A glutamate on one of the target's strands sits at the center of this site, met by all three heavy-chain binding loops of the starting antibody Fv. The target is a GIY-YIG domain-containing protein from Hyphomicrobiales. All structures and binding outcomes here are computer predictions, not measurements.

Target sequence: MSRNAQRALRDSYKQTPRKAGIYAIRCPGLNAAWIGTSKDLEKAQNRHWFTLKMGTHHLPALQTAWKNEGETAFEYEILETLDDDLSPLARENALKEKLAAWQVKLNAQIL

Starting Fv: VH: EVQLVESGGGLVQPGGSLRLSCAASGFTGSLSSSSWVRQAPGKGLEWVATIRVSNGRTYYLDSVKGRFTISRDSSKNTLYLQMNSLRAEDTAVYYCAPSFRLQFAYWGQGTLVTVSS VL: DIQMTQSPSSLSASVGDRVTITCKASQNINKYLAWYQQKPGKAPKTLIYLADELSTGVPSRFSGSGSGTDFTLTISSLQPEDFATYFCLQNNNYPYTFGQGTKVEIK

Backbone model:
Amino acid sequence: MSRNAQRALRDSYKQTPRKAGIYAIRCPGLNAAWIGTSKDLEKAQNRHWFTLKMGTHHLPALQTAWKNEGETAFEYEILETLDDDLSPLARENALKEKLAAWQVKLNAQIL
Amino acid sequence: EVQLVESGGGLVQPGGSLRLSCAASGFTGSLSSSSWVRQAPGKGLEWVATIRVSNGRTYYLDSVKGRFTISRDSSKNTLYLQMNSLRAEDTAVYYCAPSFRLQFAYWGQGTLVTVSS
Amino acid sequence: DIQMTQSPSSLSASVGDRVTITCKASQNINKYLAWYQQKPGKAPKTLIYLADELSTGVPSRFSGSGSGTDFTLTISSLQPEDFATYFCLQNNNYPYTFGQGTKVEIK
């Protein structure tokens, strides 16, 4: 395998990294938002939707809103992504700081 | 660098069909949704349709429901708008507008649809 | 549907003027309002999102304020490149709706 082919394979594999960041679950009809952090934003919605559909979500207010309003009343929004090159410690600190800022901005509840 | 290229516009008679495409590249973040926004000549902006990335749910302006279909091909990073039963009032420049951070962060240059006898 | 009403529909101003454009929503949209700038023959450009957040690359002379139903876009010192049409958009609920636009012209 040539040096260029090895580089291309490595670069192709890197084109699927997880994206960390801040996200919101919104219910516009209630003017309500819940925000959280994730190391894998692309999977975060599926985890919440699964537990909400099962009736086992850990936040009673969100679970009650889901039951009363129905799934179609809720939207998943990615608010901000982090740079890929942060250290694990820098990433955790950035997630914490940005979550607090978004909470104030949206007057949101924490997931 | 983000690039959005719309295509598929043109002249069509009332009752006709067109399919608009928007090829997208260069995104570094995750999209929440993709939308079509139109502007009739000399008029304001009008939202037409949105497709949510995570679950594929679609939303439409009432006047286009049943006639227009928004869809997305994630493998080609391309947004589509199938427009059937076109009417004179659908004449507009159609913009592709993907959404990041609760905004239409990027806009294509638009493609003109003219519906006329 | 949420109706968005912009004021004024047009205005004339000189370079250096402070310009204020307002947008009223027919119901509470919290902070889910954006402002767009459009020059003739060009696609719209995002200025402000979430009522008061400056989009990347937008000059600091642009600012937004408001929550609920009443929103304001302010240009603190109008520049020659700011003569354009400005639109607000609510993205709280579908259907998303734009205001009718405000044309800012040279006096």

Antibody residues carry H: or L: for the heavy or light chain, and target residues, like that glutamate, Glu77, have no prefix. Numbering runs sequentially along each chain. Each design is built on, and compared with, the best so far, called the parent sequence.

The binding call for aspartate in place of L:Tyr96, in CDR-L3, is no predicted change. The tyrosine only grazes Glu75 and the aspartate makes no steady contact, so there seems little to lose here. The swap is not kept.

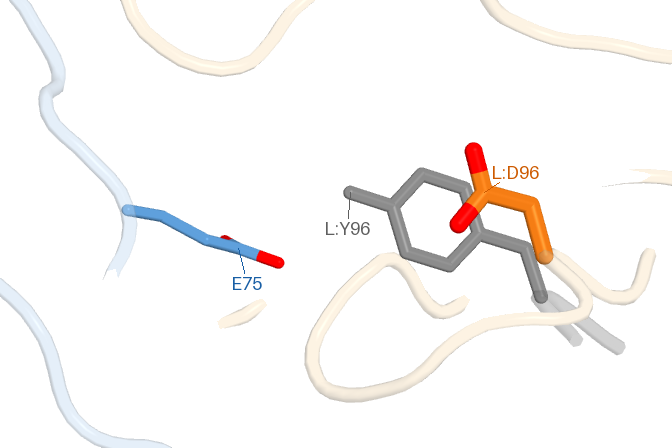
Aspartate in place of L:Tyr96 near Glu75, with the old side chain gray, the new one orange and target residues blue. The close-ups each come from a single predicted structure, whose polar contacts are dashed; the discussion ignores those that don't recur across predictions.

Aspartate in place of H:Leu102, in CDR-H3, amounts to a large predicted setback. The leucine rests against Glu77 and Leu79, while the variant cannot be placed reliably on the target. An acid probably suits neither the negative neighbor nor the hydrophobic one.

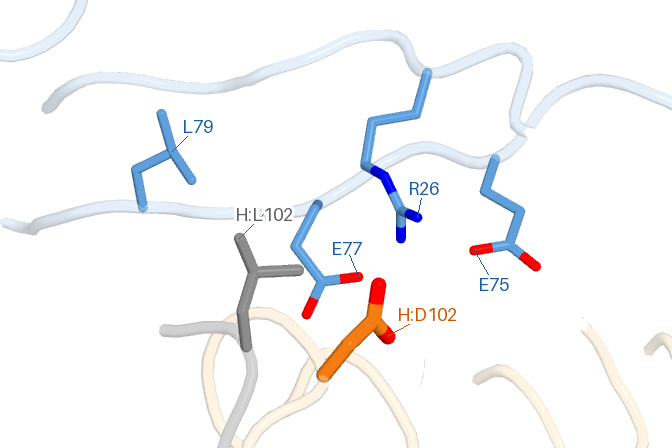
Aspartate in place of H:Leu102, overlaid on the parent's pose beside Arg26, Glu75, Glu77 and Leu79.

With serine in place of H:Arg101, in CDR-H3, binding is expected to be far better. Serine retains a hydrogen bond to the Leu79 backbone, gives up the arginine's salt bridge with Glu80, and meets Trp102. Elsewhere, H:Ser30 gains contacts with Ile78 and Thr81, while the light chain's salt bridges to Lys105 lapse. The smaller residue may let the heavy chain settle closer along the strand. This design becomes the parent sequence.

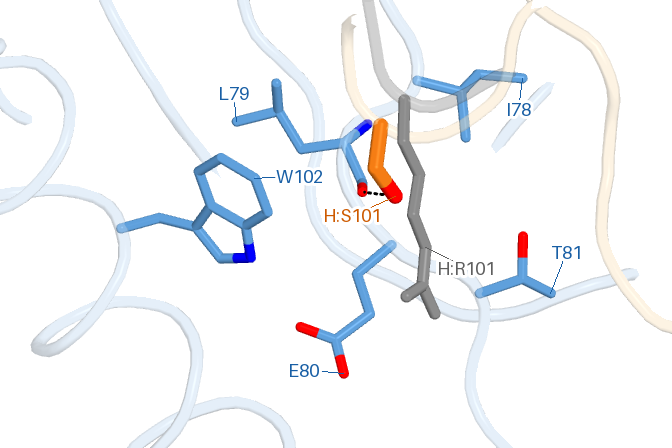
Serine in place of H:Arg101, with Leu79, Glu80, Thr81 and Trp102.

Lysine in place of H:Ser101, with histidine in place of L:Asn28 and leucine in place of L:Tyr32 in CDR-L1, gives a predicted affinity loss. Lysine restores the Glu80 salt bridge but lacks the bond to the Leu79 backbone. Leucine hardly reaches Arg26, whereas the tyrosine hydrogen-bonds to it and lies against both it and Leu106. Histidine, like the asparagine, only skims Asn31. Either the lysine or the leucine could plausibly account for the loss.

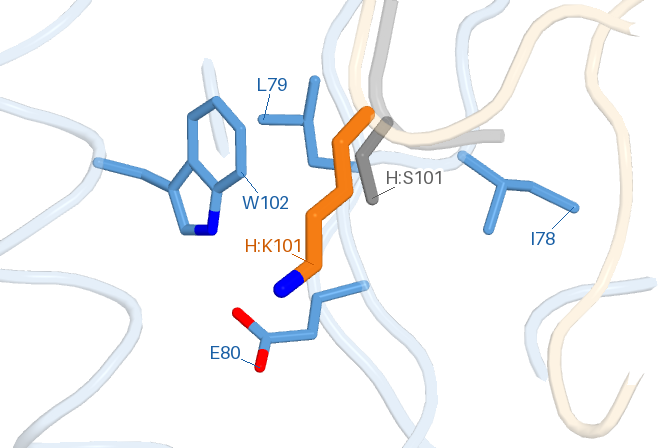
Lysine in place of H:Ser101, with Ile78, Leu79, Glu80 and Trp102.

Aspartate in place of L:Tyr32, alone, is modelled as sharply affinity-lowering. It forms a salt bridge with Arg26, but the ring's packing disappears, as does the bond from the L:Asn92 backbone to Arg26. An opposite charge apparently cannot stand in for an aromatic surface beside this arginine.

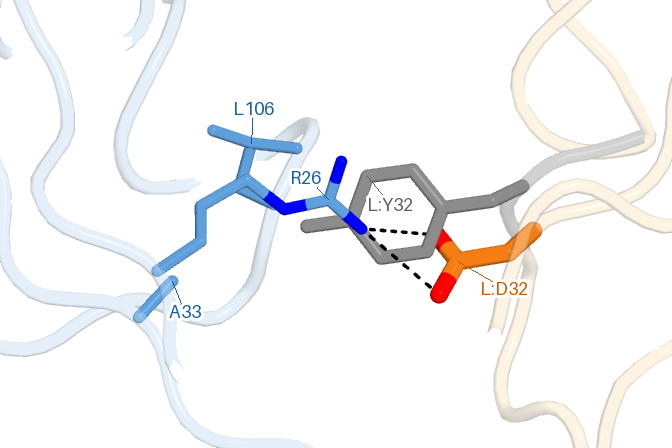
Aspartate in place of L:Tyr32, with Arg26, Ala33 and Leu106.

Binding with asparagine in place of H:Ser30, phenylalanine in place of H:Arg52 and valine in place of H:Ser101 is predicted to be much weaker. No dependable complex emerges. In the parent sequence, H:Arg52 of CDR-H2 pairs with Glu77 and bonds to the Tyr76 backbone, which a phenylalanine side chain cannot do. Both serines also hold the strand, so the cause remains open.

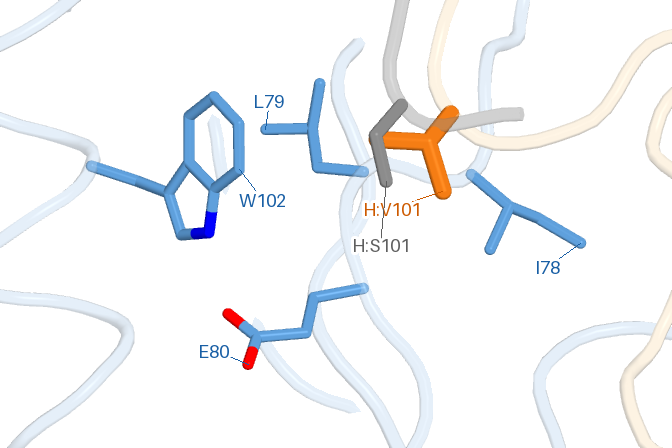
Valine in place of H:Ser101, with Ile78, Leu79, Glu80 and Trp102.

The call for valine in place of H:Ser101, isoleucine in place of H:Leu102 and serine in place of L:Leu50 is a large predicted loss. The binding geometry is uncertain. Adjacent beta-branched residues might crowd CDR-H3 against Leu79, and serine in CDR-L2 might forfeit the leucine's contact with Leu106, but neither effect is isolated.

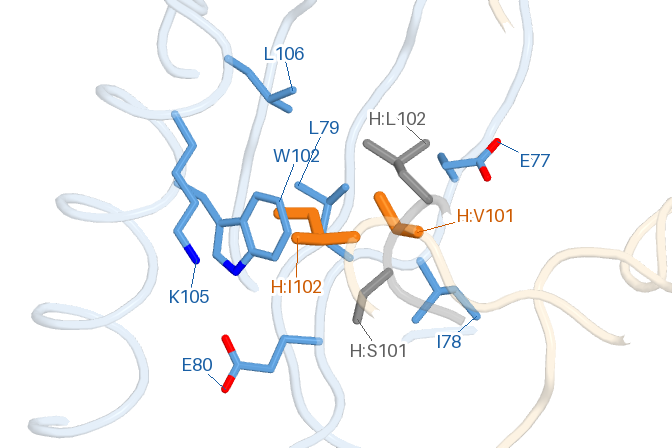
Valine in place of H:Ser101 and isoleucine in place of H:Leu102, overlaid on the parent's pose near Glu77, Leu79 and Trp102.

Glycine in place of H:Ser30, in CDR-H1, comes out as a neutral change in predicted binding. The serine touches Ile78 and bonds to Thr81 through its backbone, while glycine only brushes them. The contacts do not explain why this costs so little. Serine stays.

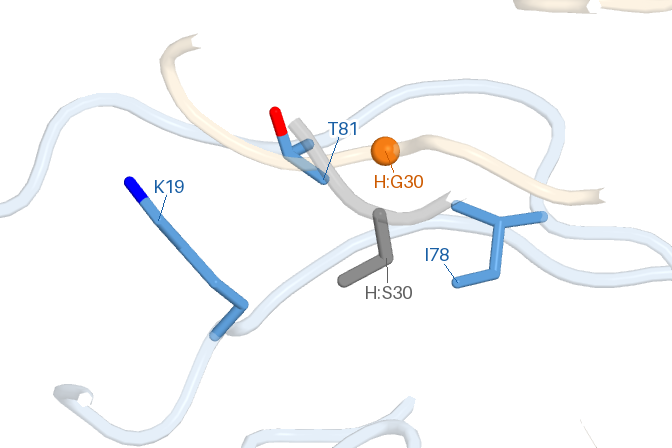
Glycine in place of H:Ser30, with Lys19, Ile78 and Thr81.

If glutamine is put in place of L:Asn30, in CDR-L1, binding is expected to be comparable. The longer amide turns a glancing contact with Asn31 into packing, without evident benefit, and the parent sequence stands.

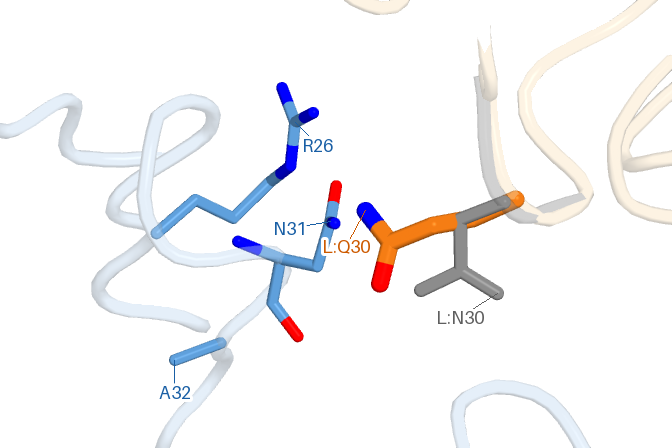
Glutamine in place of L:Asn30, with Arg26, Asn31 and Ala32.

Serine in place of H:Gly29, phenylalanine in place of H:Leu102 and tyrosine in place of L:Asn92 give a predicted affinity gain. Phenylalanine keeps the leucine's contacts, extends to Arg26 and Leu106, and adds a backbone bond to Glu77, while neighboring H:Ser101 pairs backbone to backbone with Ile78. In CDR-L3, tyrosine loses the side-chain bond to Arg26 but keeps the backbone one, covers Pro28 and bonds to its backbone. The new serine makes little contact. The rings probably fill the interface more fully, though no swap can be credited alone. All three enter the parent sequence.

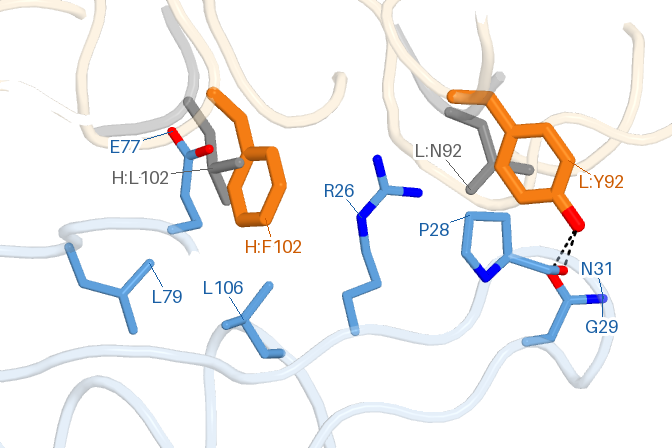
Phenylalanine in place of H:Leu102 and tyrosine in place of L:Asn92, with Arg26, Pro28, Glu77, Leu79 and Leu106.

Arginine in place of H:Ser99, in CDR-H3, is computed to be strongly affinity-lowering. Where serine scarcely meets Glu77, arginine forms salt bridges with both Glu75 and Glu77. However, the antibody shifts, and CDR-H1 loses contacts with Lys19, Ile78 and Thr81. Making room for the long side chain seems to cost more than its charge returns.

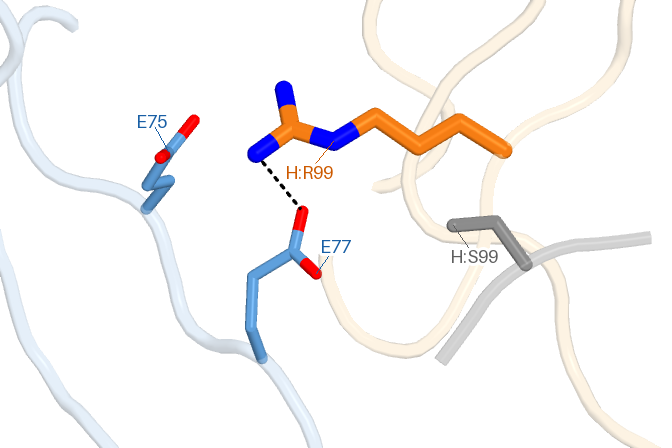
Arginine in place of H:Ser99, with Glu75 and Glu77.

With arginine in place of H:Ser32, lysine in place of L:Glu53 and aspartate in place of L:Asn91, predicted binding is far weaker. The design has no trustworthy placement, leaving only the old contacts as clues. H:Ser32 bonds to Glu77 and the Ile78 backbone, where arginine may not fit. The other swaps risk repulsion, putting a positive charge by Lys105 and an acid where L:Asn91 binds Arg26, close to the target's acidic strand.

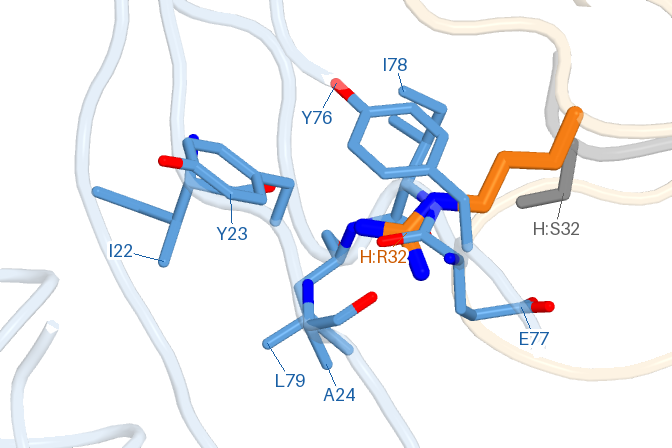
Arginine in place of H:Ser32, overlaid on the parent's pose beside Tyr76, Glu77, Ile78 and Leu79.

For threonine in place of H:Ser30, tyrosine in place of H:Phe100 and lysine in place of L:Glu53, the call is a large predicted loss. The new contacts cannot be established. H:Ser30 lies against Leu41 and Ile78, and H:Phe100 sits at the fringe of Glu77 and Ile78, so even modest additions could disturb the fit. Lysine near Lys105 is again a suspect.

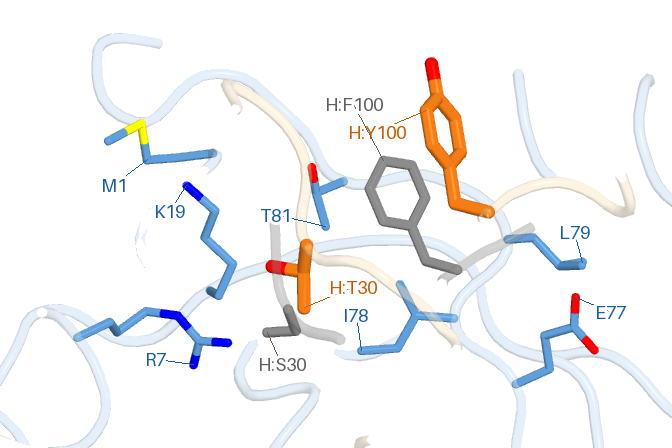
Threonine in place of H:Ser30 and tyrosine in place of H:Phe100, with Lys19, Glu77, Ile78 and Thr81.

Leucine in place of H:Ser30, glycine in place of L:Glu53 and methionine in place of L:Asn91 add up to a major predicted setback. Leucine reaches further, to Lys19 and Glu42, but loses the backbone bond to Thr81. Glycine nearly lets go of Lys105, and methionine preserves the backbone bond to Arg26. The contacts do not single out a cause.

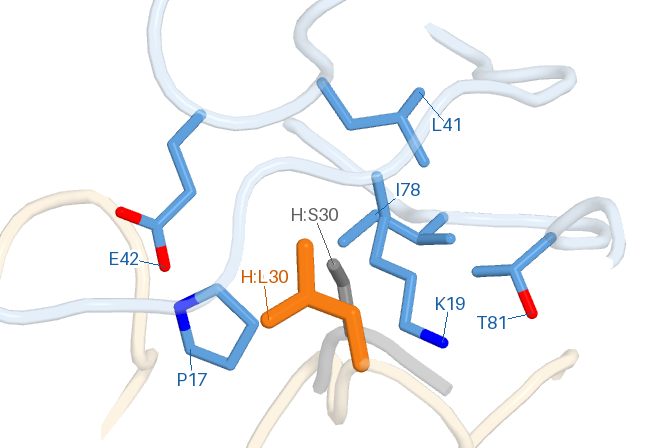
Leucine in place of H:Ser30, with Lys19, Leu41, Glu42, Ile78 and Thr81.

With histidine in place of H:Ser29, leucine in place of H:Val53 and isoleucine in place of L:Lys31, binding is expected to be better. Histidine settles against Thr81, which serine only grazes, and neither valine nor leucine holds a steady contact. Isoleucine trades a bond to the Lys105 backbone for packing against that residue, as L:Asp52 regains its salt bridge there and H:Arg57 pairs with Glu71. Removing a positive charge near Lys105 may help, but its share is unknown. All three swaps are carried forward.

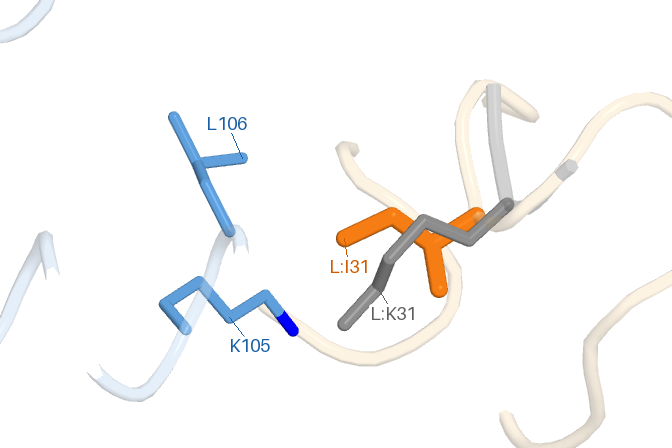
Isoleucine in place of L:Lys31, with Lys105 and Leu106.

Arginine in place of L:Tyr32 gives a large predicted affinity loss. A like charge replaces the ring beside Arg26, and H:Ser30 loses its contacts with Leu41, Ile78 and Thr81. Repulsion may contribute, but since aspartate also fares badly, the missing tyrosine is the likelier common cause.

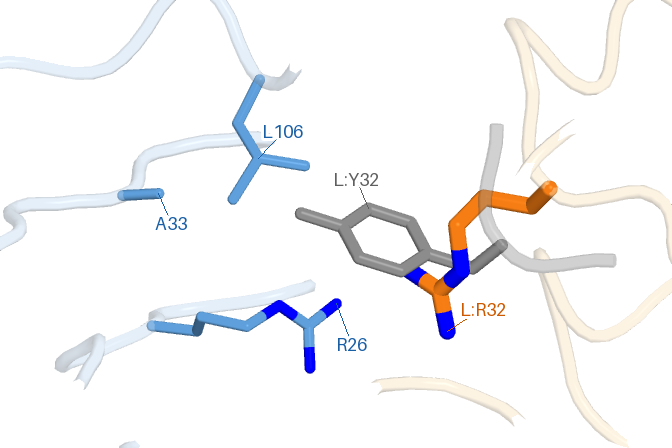
Arginine in place of L:Tyr32, with Arg26, Ala33 and Leu106.

The best design carries H:His29, H:Leu53, H:Ser101, H:Phe102, L:Ile31 and L:Tyr92. Its interface is confidently modelled, and it is predicted to bind far better than the starting Fv.

Final sequence: VH: EVQLVESGGGLVQPGGSLRLSCAASGFTHSLSSSSWVRQAPGKGLEWVATIRLSNGRTYYLDSVKGRFTISRDSSKNTLYLQMNSLRAEDTAVYYCAPSFSFQFAYWGQGTLVTVSS VL: DIQMTQSPSSLSASVGDRVTITCKASQNINIYLAWYQQKPGKAPKTLIYLADELSTGVPSRFSGSGSGTDFTLTISSLQPEDFATYFCLQNYNYPYTFGQGTKVEIK

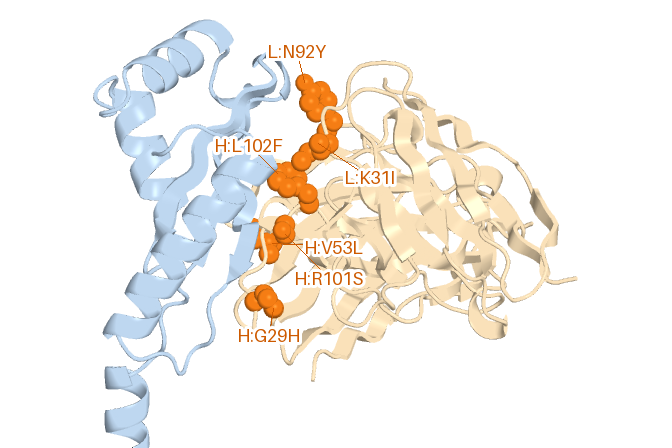
The whole final complex, with the target pale blue, the antibody pale orange and side chains that differ from the start as orange spheres.

The predictions favor a close, hydrogen-bonded fit along the strand from Tyr76 to Thr81. Small residues at H:30, H:32, H:99 and H:101 appear to allow it, with the clearest evidence at the latter two, while H:Arg52 supplies a positive partner for Glu77. They also favor a hydrophobic residue at H:102 against Leu79, and tyrosine at L:32 against Arg26. Support for phenylalanine at H:102, tyrosine at L:92 over Pro28, and hydrophobic or acidic light-chain residues around Lys105 comes only from combined swaps. They argue against an acid at H:102, either charge at L:32, and long basic side chains at H:99 or H:101, even when those make salt bridges.